# Tuning a helical minibinder against the protease Prp

The target is the ribosomal processing cysteine protease Prp from Erysipelotrichia, or possibly one domain of it: MIKVTCEVKNSQIASLEIKGHAQSAEPGQDLVCSAVSAVTFGGLNALRNTQQNLNVEVQEGYVLITRSGEVESADEVVLTTILTQLETIARDYPKYVKILQKGKLKQ

The starting binder is a 94-residue miniprotein: NNEDEEEATKIIINVIRNWVLRYLEGERLIKEGDKEEGEKIKKLAEKILKVLIKEFKDAEKAKRDAREIFKDAGESDEALEIALAFIDKYGPNN

Predicted starting complex, target first:
């Protein structure tokens, strides 16, 4: 099970945590895990300002993105896009990906 | 199953390819005099490459797939050599 936890503050993503073990004997889990990895790490590659107000922690089976202040609008779009794509995967594969969102995005 | 594993490996190698390009951007920034930013980018890229590469089950197959994928994408020999070196460093042991 991959667990995604999103905290929203002031209608903006304050933190995004993706954790869980990828390897399983179940059919299709390898593709779901690779899709989650592609969305997550592909999105992280698009971020421009990860040394100012975005902190990124990466460990085996764990990614945490934490916001400490204002970020460029392009990075806002990237964070929202990562979440939207993970939600799409979770909707189609609820056995493998679960999302918990605390707070509301205005749009 | 083996078909799902093969396709998942190829997906992950393409993510690795993009992070190798980011690593190279970090090296370029260091050469251009932006040492702090370049080193931060390389350090982040290496952490992510390590995590991605540790998911491989067969390092030799991953290297064969990487050669194909990097060639098909038109990547430089330098980019491929970096990818192969990271797979050797962080890939599964026999």
């Amino acid at each position: 099970m991959i667990k995604v936890t999103c905290e929203v503050k002031n209608s903006q993503i304050a933190s995004l945590e993706i954790k869980g073990h990828a390897q399983s004997a179940e059919p299709g889990q390898d593709l779901v895990c690779s899709a989650v990895s592609a969305v997550t790490f592909g999105g992280l590659n698009a971020l421009r300002n990860t040394q100012q107000n975005l902190n990124v922690e990466v460990q085996e089976g764990y990614v945490l993105i934490t916001r400490s202040g204002e970020v460029e609008s392009a990075d806002e779009v990237v964070l929202t896009t990562i979440l939207t794509q993970l939600e799409t995967i979770a909707r189609d594969y609820p056995k493998y990906v679960k999302i918990l969102q605390k707070g509301k995005l205005k749009q | 199953n083996n078909e799902d594993e093969e396709e998942a490996t190829k997906i992950i190698i393409n993510v690795i390819r993009n992070w190798v390009l980011r690593y190279l951007e970090g090296e370029r920034l260091i050469k251009e005099g932006d040492k702090e930013e370049g080193e931060k980018i390389k350090k982040l890229a290496e952490k992510i490459l390590k995590v991605l590469i540790k998911e491989f089950k067969d390092a030799e197959k991953a290297k064969r797939d990487a050669r194909e994928i990097f060639k098909d994408a038109g990547e430089s020999d330098e980019a491929l050599e970096i990818a192969l070196a990271f797979i050797d460093k962080y890939g599964p042991n026999n």

The site on the target is largely helical, running from D30 and L31 past C33, S34, S37 and A38 to F41, G42, L44 and N45. Strands contribute V56, V58 and Q59, and loops add H21, Q23, G28, Q51 and E60. The binder lays its first helix along the helical stretch, while its second helix faces target F41 and the strand residues.

Every structure and every shift in binding described here is computed, and none has been checked by measurement. Each mutant is built on the best design so far, the incumbent, and compared with it. Mutations always refer to binder residues.

## 1. K47Y

Binder K47, on the second helix, only grazes target V58. With tyrosine in its place, the mutant ranks far lower, and no reliable complex emerges. So slight a contact does not explain the loss, though a rigid ring may fit poorly where a flexible lysine can bend away.

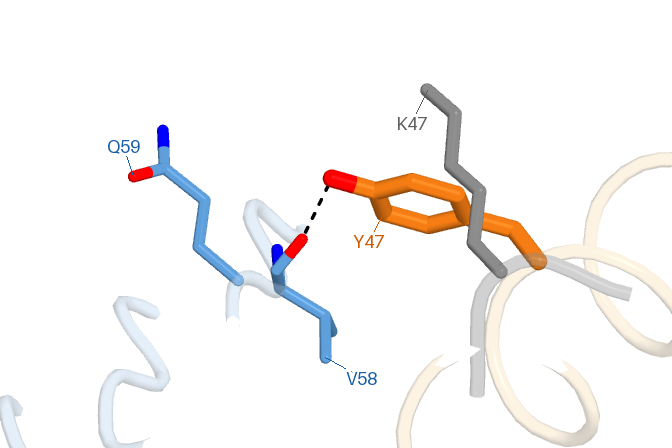
K47Y near target V58 and Q59, with the old side chain in gray, the new one in orange and target residues in blue. Each close-up shows one of several predicted models, with close polar atoms joined by dashes; the text follows the consensus of the predictions, so the two can differ.

## 2. K47F

The same lysine at the edge of target V58 becomes phenylalanine. Predicted affinity is again much lower, and the binder's placement is uncertain. Tyrosine's hydroxyl is therefore unlikely to be the problem. Both mutants add an aromatic ring and remove a positive charge, and either change could be responsible.

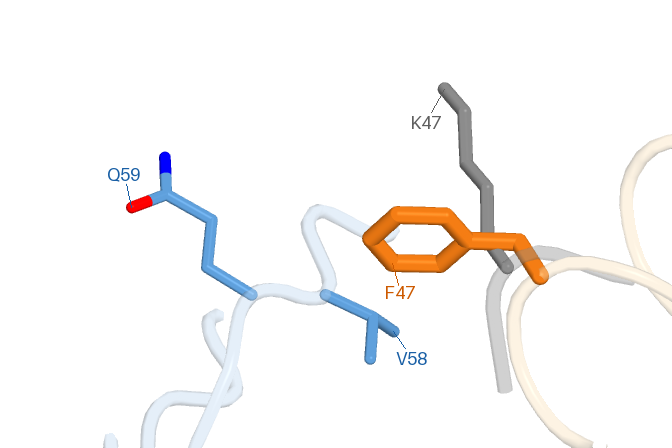
K47F beside target V58 and Q59.

## 3. R22Y

Binder R22, on the first helix, hydrogen-bonds to target N45, including its backbone. Swapping it for tyrosine gives a far poorer predicted binder, with no dependable docking. A stiff ring probably cannot deliver a hydrogen-bond donor to the spot that a long, flexible side chain reaches.

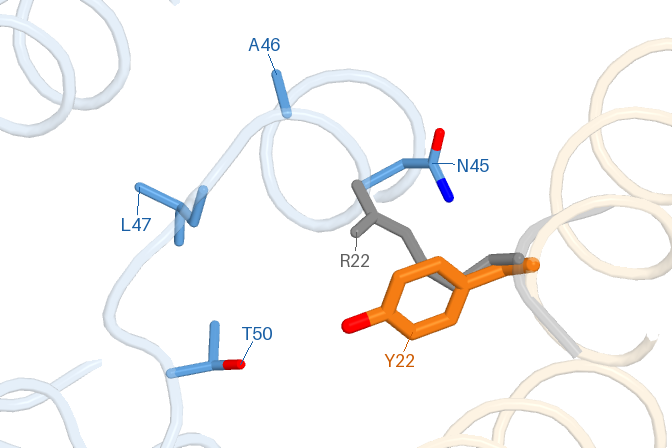
R22Y with target N45, A46, L47 and T50.

## 4. E5I + A8S

On the first helix, E5 sits near the like charge of target D30, and A8 rests against target D30 and L31. The double mutant ranks about level with the incumbent and is not kept.

I5 only brushes D30, while S8 stays against it and hydrogen-bonds to the backbone of D30 and L31. Removing a repulsion and adding hydrogen bonds sounds helpful, but polar groups must give up water to pair, which may cancel the gain. The two mutations could also offset each other.

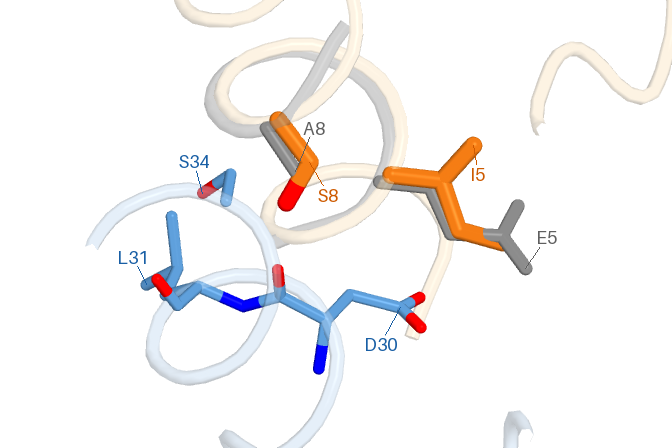
E5I + A8S with target D30, L31 and S34.

## 5. V51L

Binder V51, on the second helix, lies against target V58, Q59 and E60. Lengthening it to leucine is predicted to diminish binding.

L51 touches the same residues, but contacts shift elsewhere. Binder K54 gains a salt bridge to target E60, while binder R22 leaves target N45 for the backbone of target L47 and ends up near the like charge of target R48. The larger side chain seems to nudge the binder out of its earlier seat.

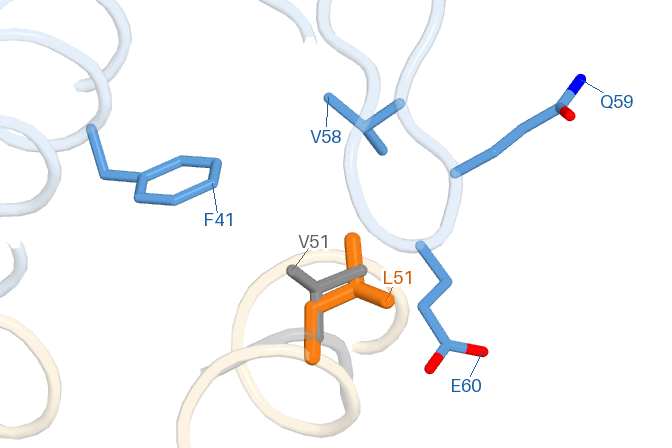
V51L among target F41, V58, Q59 and E60.

## 6. E5H + R22L

This mutant replaces both E5, the acid near target D30, and R22, the hydrogen-bond partner of target N45. It ranks far lower and yields no trustworthy complex. Leucine's side chain cannot hydrogen-bond, which makes it a plausible cause in light of R22Y, but the histidine's share cannot be separated.

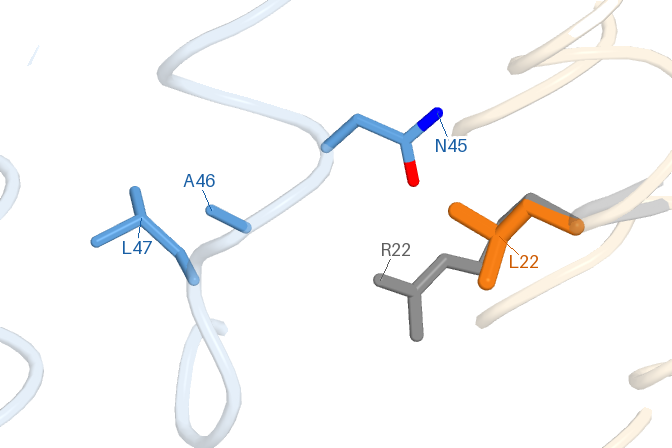
R22L, laid onto the earlier design's pose, with target N45, A46 and L47.

## 7. W19K

Binder W19, on the first helix, covers target F41, L44 and N45 and hydrogen-bonds to the backbone of F41. With lysine here, predicted affinity is far lower and the binder finds no convincing position. Tryptophan combines a broad nonpolar face with a ring NH, and a thin, charged chain likely cannot stand in for it on this partly hydrophobic patch.

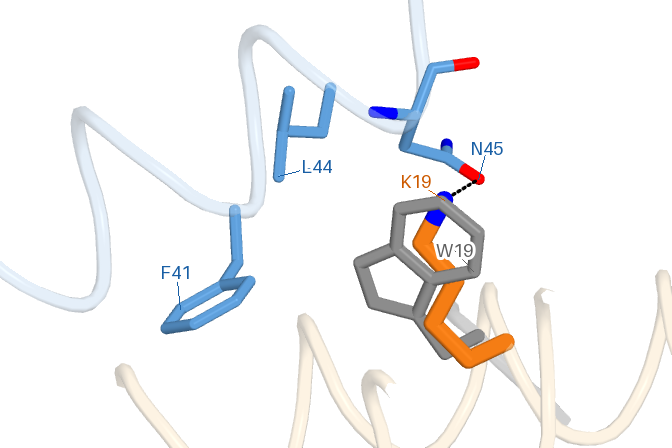
W19K facing target F41, L44 and N45.

## 8. E55M

Binder E55, on the second helix, makes only glancing contact with target Q23. Methionine leaves predicted affinity essentially unchanged, so the incumbent stays. M55 does settle against target C33, a reasonable partner for a nonpolar side chain, but that contact apparently adds little, or merely makes up for what the glutamate offered.

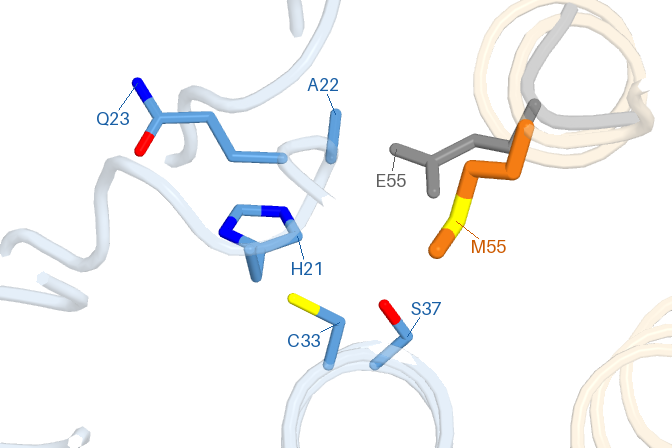
E55M with target H21, A22, Q23, C33 and S37.

## 9. E5K + V51F

E5, near target D30, reverses its charge, and V51, against target V58, Q59 and E60, becomes aromatic. The result is a much poorer predicted binder.

K5 hardly meets D30 and forms no salt bridge. F51 keeps valine's partners and spreads onto target F41, G61 and V63, and binder L44 reaches target V56. However, binder I48 loses target V58, and binder R22 loses a hydrogen bond to target N45. As with V51L, extra bulk may displace existing contacts, although K5 could contribute too.

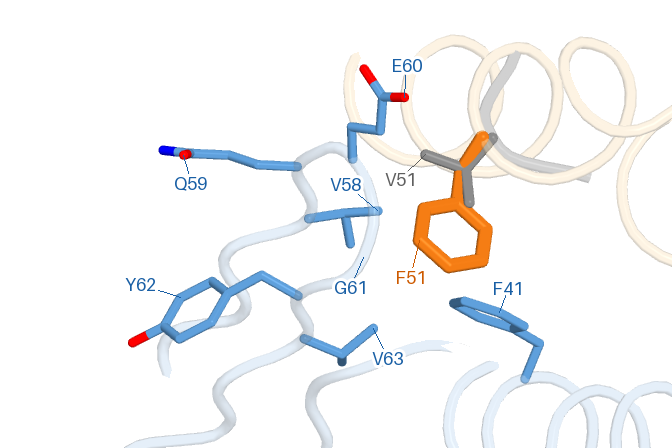
V51F with target F41 and the stretch from V58 to V63.

## 10. A8V + W19Y

A8 sits against target D30 and L31, and W19 spans target F41, L44 and N45. Changing them to valine and tyrosine is predicted to diminish binding sharply, and no credible complex forms. Tyrosine may lack tryptophan's breadth and hydrogen-bond geometry, or valine may crowd the space alanine occupies. This pair cannot tell us which.

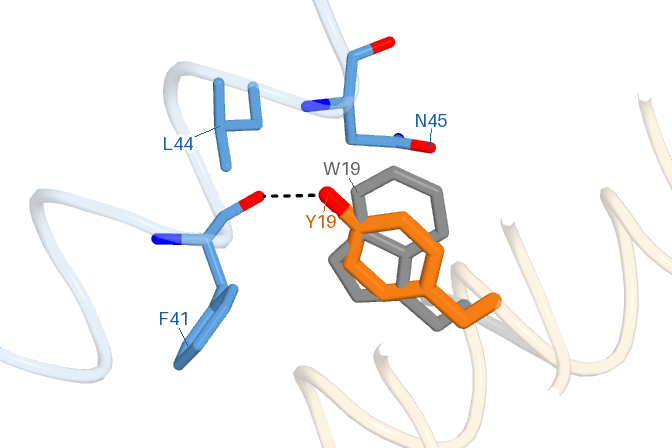
W19Y next to target F41, L44 and N45.

## 11. I48V

Binder I48, on the second helix, nestles against target F41 and V58. Valine makes it one carbon smaller. The mutant ranks higher and becomes the incumbent.

V48 keeps both partners, so its own contacts do not explain the gain. A smaller hydrophobic residue may let the helix settle more comfortably. In this design binder V51 also touches target F41, while binder R22 has loosened its hold on target N45.

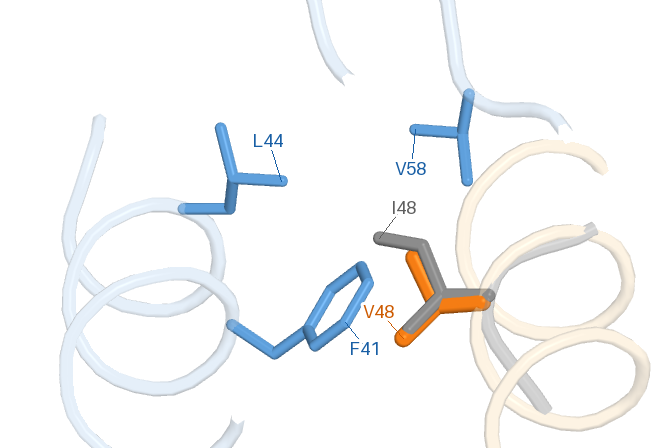
I48V with target F41, L44 and V58.

## 12. W19I

Now on the V48 background, the tryptophan that lies over target F41, L44 and N45 becomes isoleucine. Predicted affinity is much lower.

I19 only skims F41 and N45, and its side chain has no hydrogen-bond donor. Farther away, binder K40 loses target Q51 and binder V51 loses target F41. Hydrophobicity alone seems insufficient. All the replacements tried here suggest that the size and shape of tryptophan's ring matter.

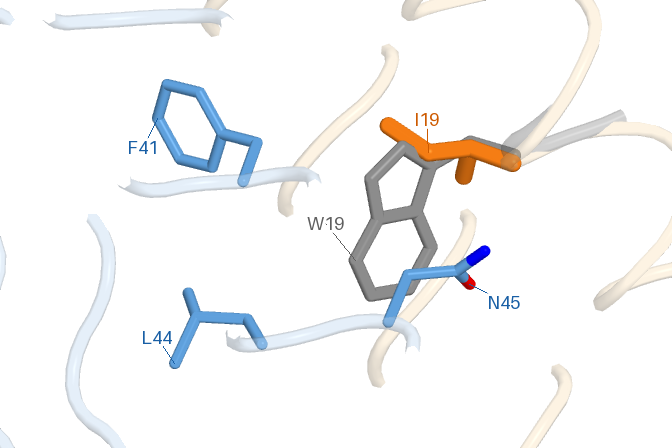
W19I opposite target F41, L44 and N45.

## 13. I11L

Binder I11, on the first helix, leans on target S34. Its isomer leucine gives a poorer predicted binder. L11 keeps S34 and reaches target A38, but binder A8 loses target L31. Moving the branch point outward probably alters how the two helices meet, trading one contact for another.

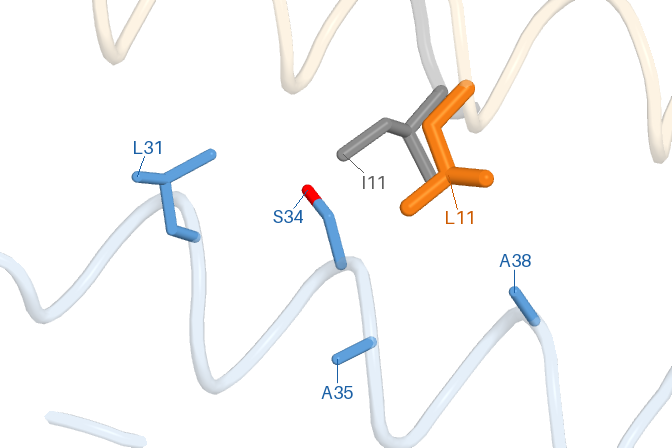
I11L along target L31, S34, A35 and A38.

## 14. R22K

In the incumbent, binder R22 only lightly touches target N45 and L47. Substituting lysine is predicted to boost binding, and the mutation is carried forward with I48V.

K22 lies against N45 and hydrogen-bonds to its backbone. Unlike tyrosine or leucine, lysine retains arginine's flexibility and positive charge, and its compact tip may reach the backbone more easily in this arrangement.

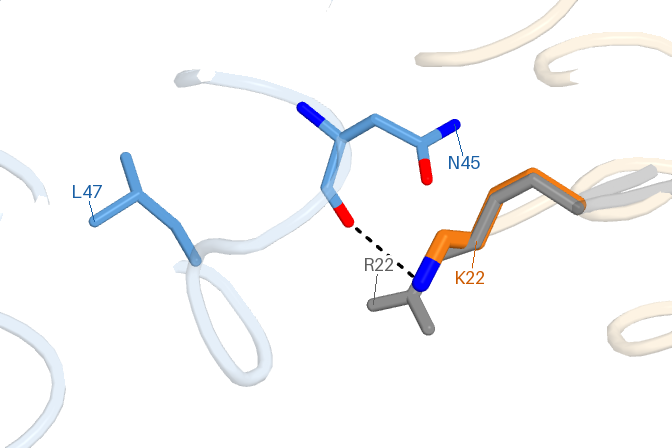
R22K with target N45 and L47.

## 15. E7L + N18P

On the first helix, E7 just grazes target L31, and N18 makes a backbone hydrogen bond with target N45. With leucine and proline installed, the mutant ranks higher and takes over as the incumbent.

L7 now rests on L31, a natural hydrophobic pairing, whereas P18 loses the hydrogen bond and scarcely touches N45. Elsewhere, binder V15 gains target F41, and binder K57 forms a salt bridge with target D30. Binder D4 gives up its hydrogen bond to the backbone of target G28, and binder W19 no longer lies against F41.

Proline usually strains a helix, so it might reposition this one usefully or simply be a cost that leucine outweighs. Neither mutation is tested alone, so the credit belongs to the pair.

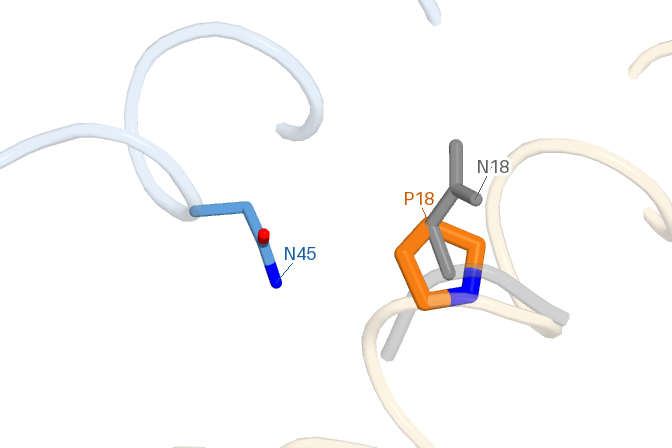
N18P beside target N45.

## 16. I41L + L44Y

On the second helix, binder I41 is in faint contact with target Q51, as is binder L44 with target V56 and V58. Predicted affinity holds about steady with the two mutations, and they are not kept.

L41 has no lasting target contact, Y44 lies against V56, and binder K22 fits more closely against target N45. These small rearrangements appear to add little overall.

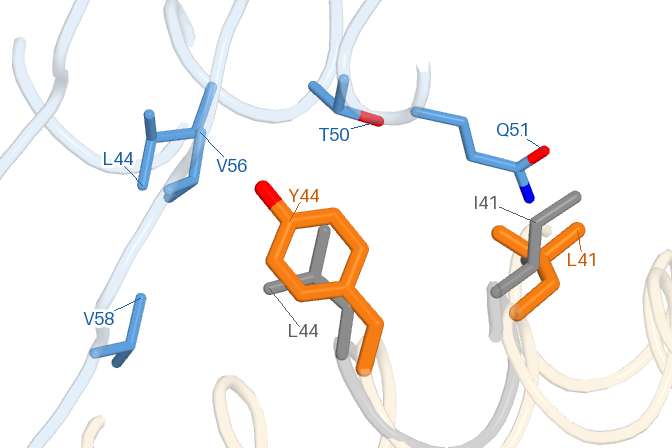
I41L + L44Y with target L44, T50, Q51, V56 and V58.

## The resulting design

The best design carries E7L + N18P + R22K + I48V: NNEDEELATKIIINVIRPWVLKYLEGERLIKEGDKEEGEKIKKLAEKVLKVLIKEFKDAEKAKRDAREIFKDAGESDEALEIALAFIDKYGPNN

It ranks far higher than the starting binder, and its interface is predicted with confidence.

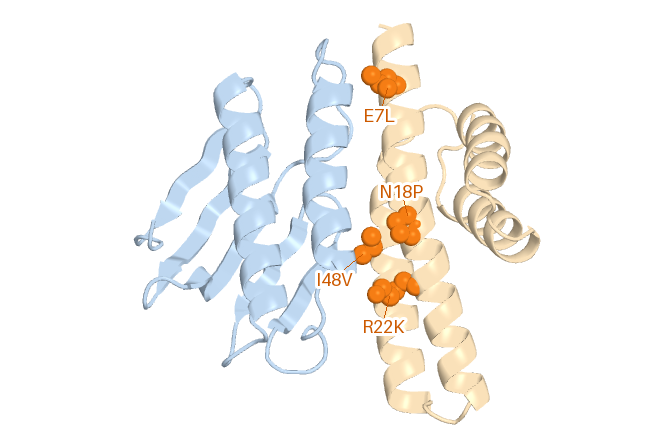
The final complex, with the target in pale blue, the binder in pale orange and side chains that differ from the start as orange spheres.

## What this target wants

The predictions favor a hydrophobic core around target F41 and V58, supplied by binder V15, V48, V51 and L52. Modest size suits it: valine beats isoleucine at binder position 48, and both mutants with a larger residue at 51 rank lower.

Beside that core, they favor tryptophan at binder position 19, covering target L44 and N45 and hydrogen-bonding to the backbone of F41. Position 22 does best with a flexible, positively charged donor, here lysine, aimed at the backbone of target N45.

Toward the other end of the site, binder I11 and I12 meet target S34, with isoleucine preferred over leucine at 11. Binder L7 covers target L31, though its benefit is seen only together with P18. Binder A8 and K57 meet target D30, the latter through a salt bridge.

The predictions argue against replacing binder W19, putting aromatic rings at binder positions 22 or 47, and adding bulk at 51. Extra contacts alone are a poor guide, since several mutants gain them with no rise in predicted affinity.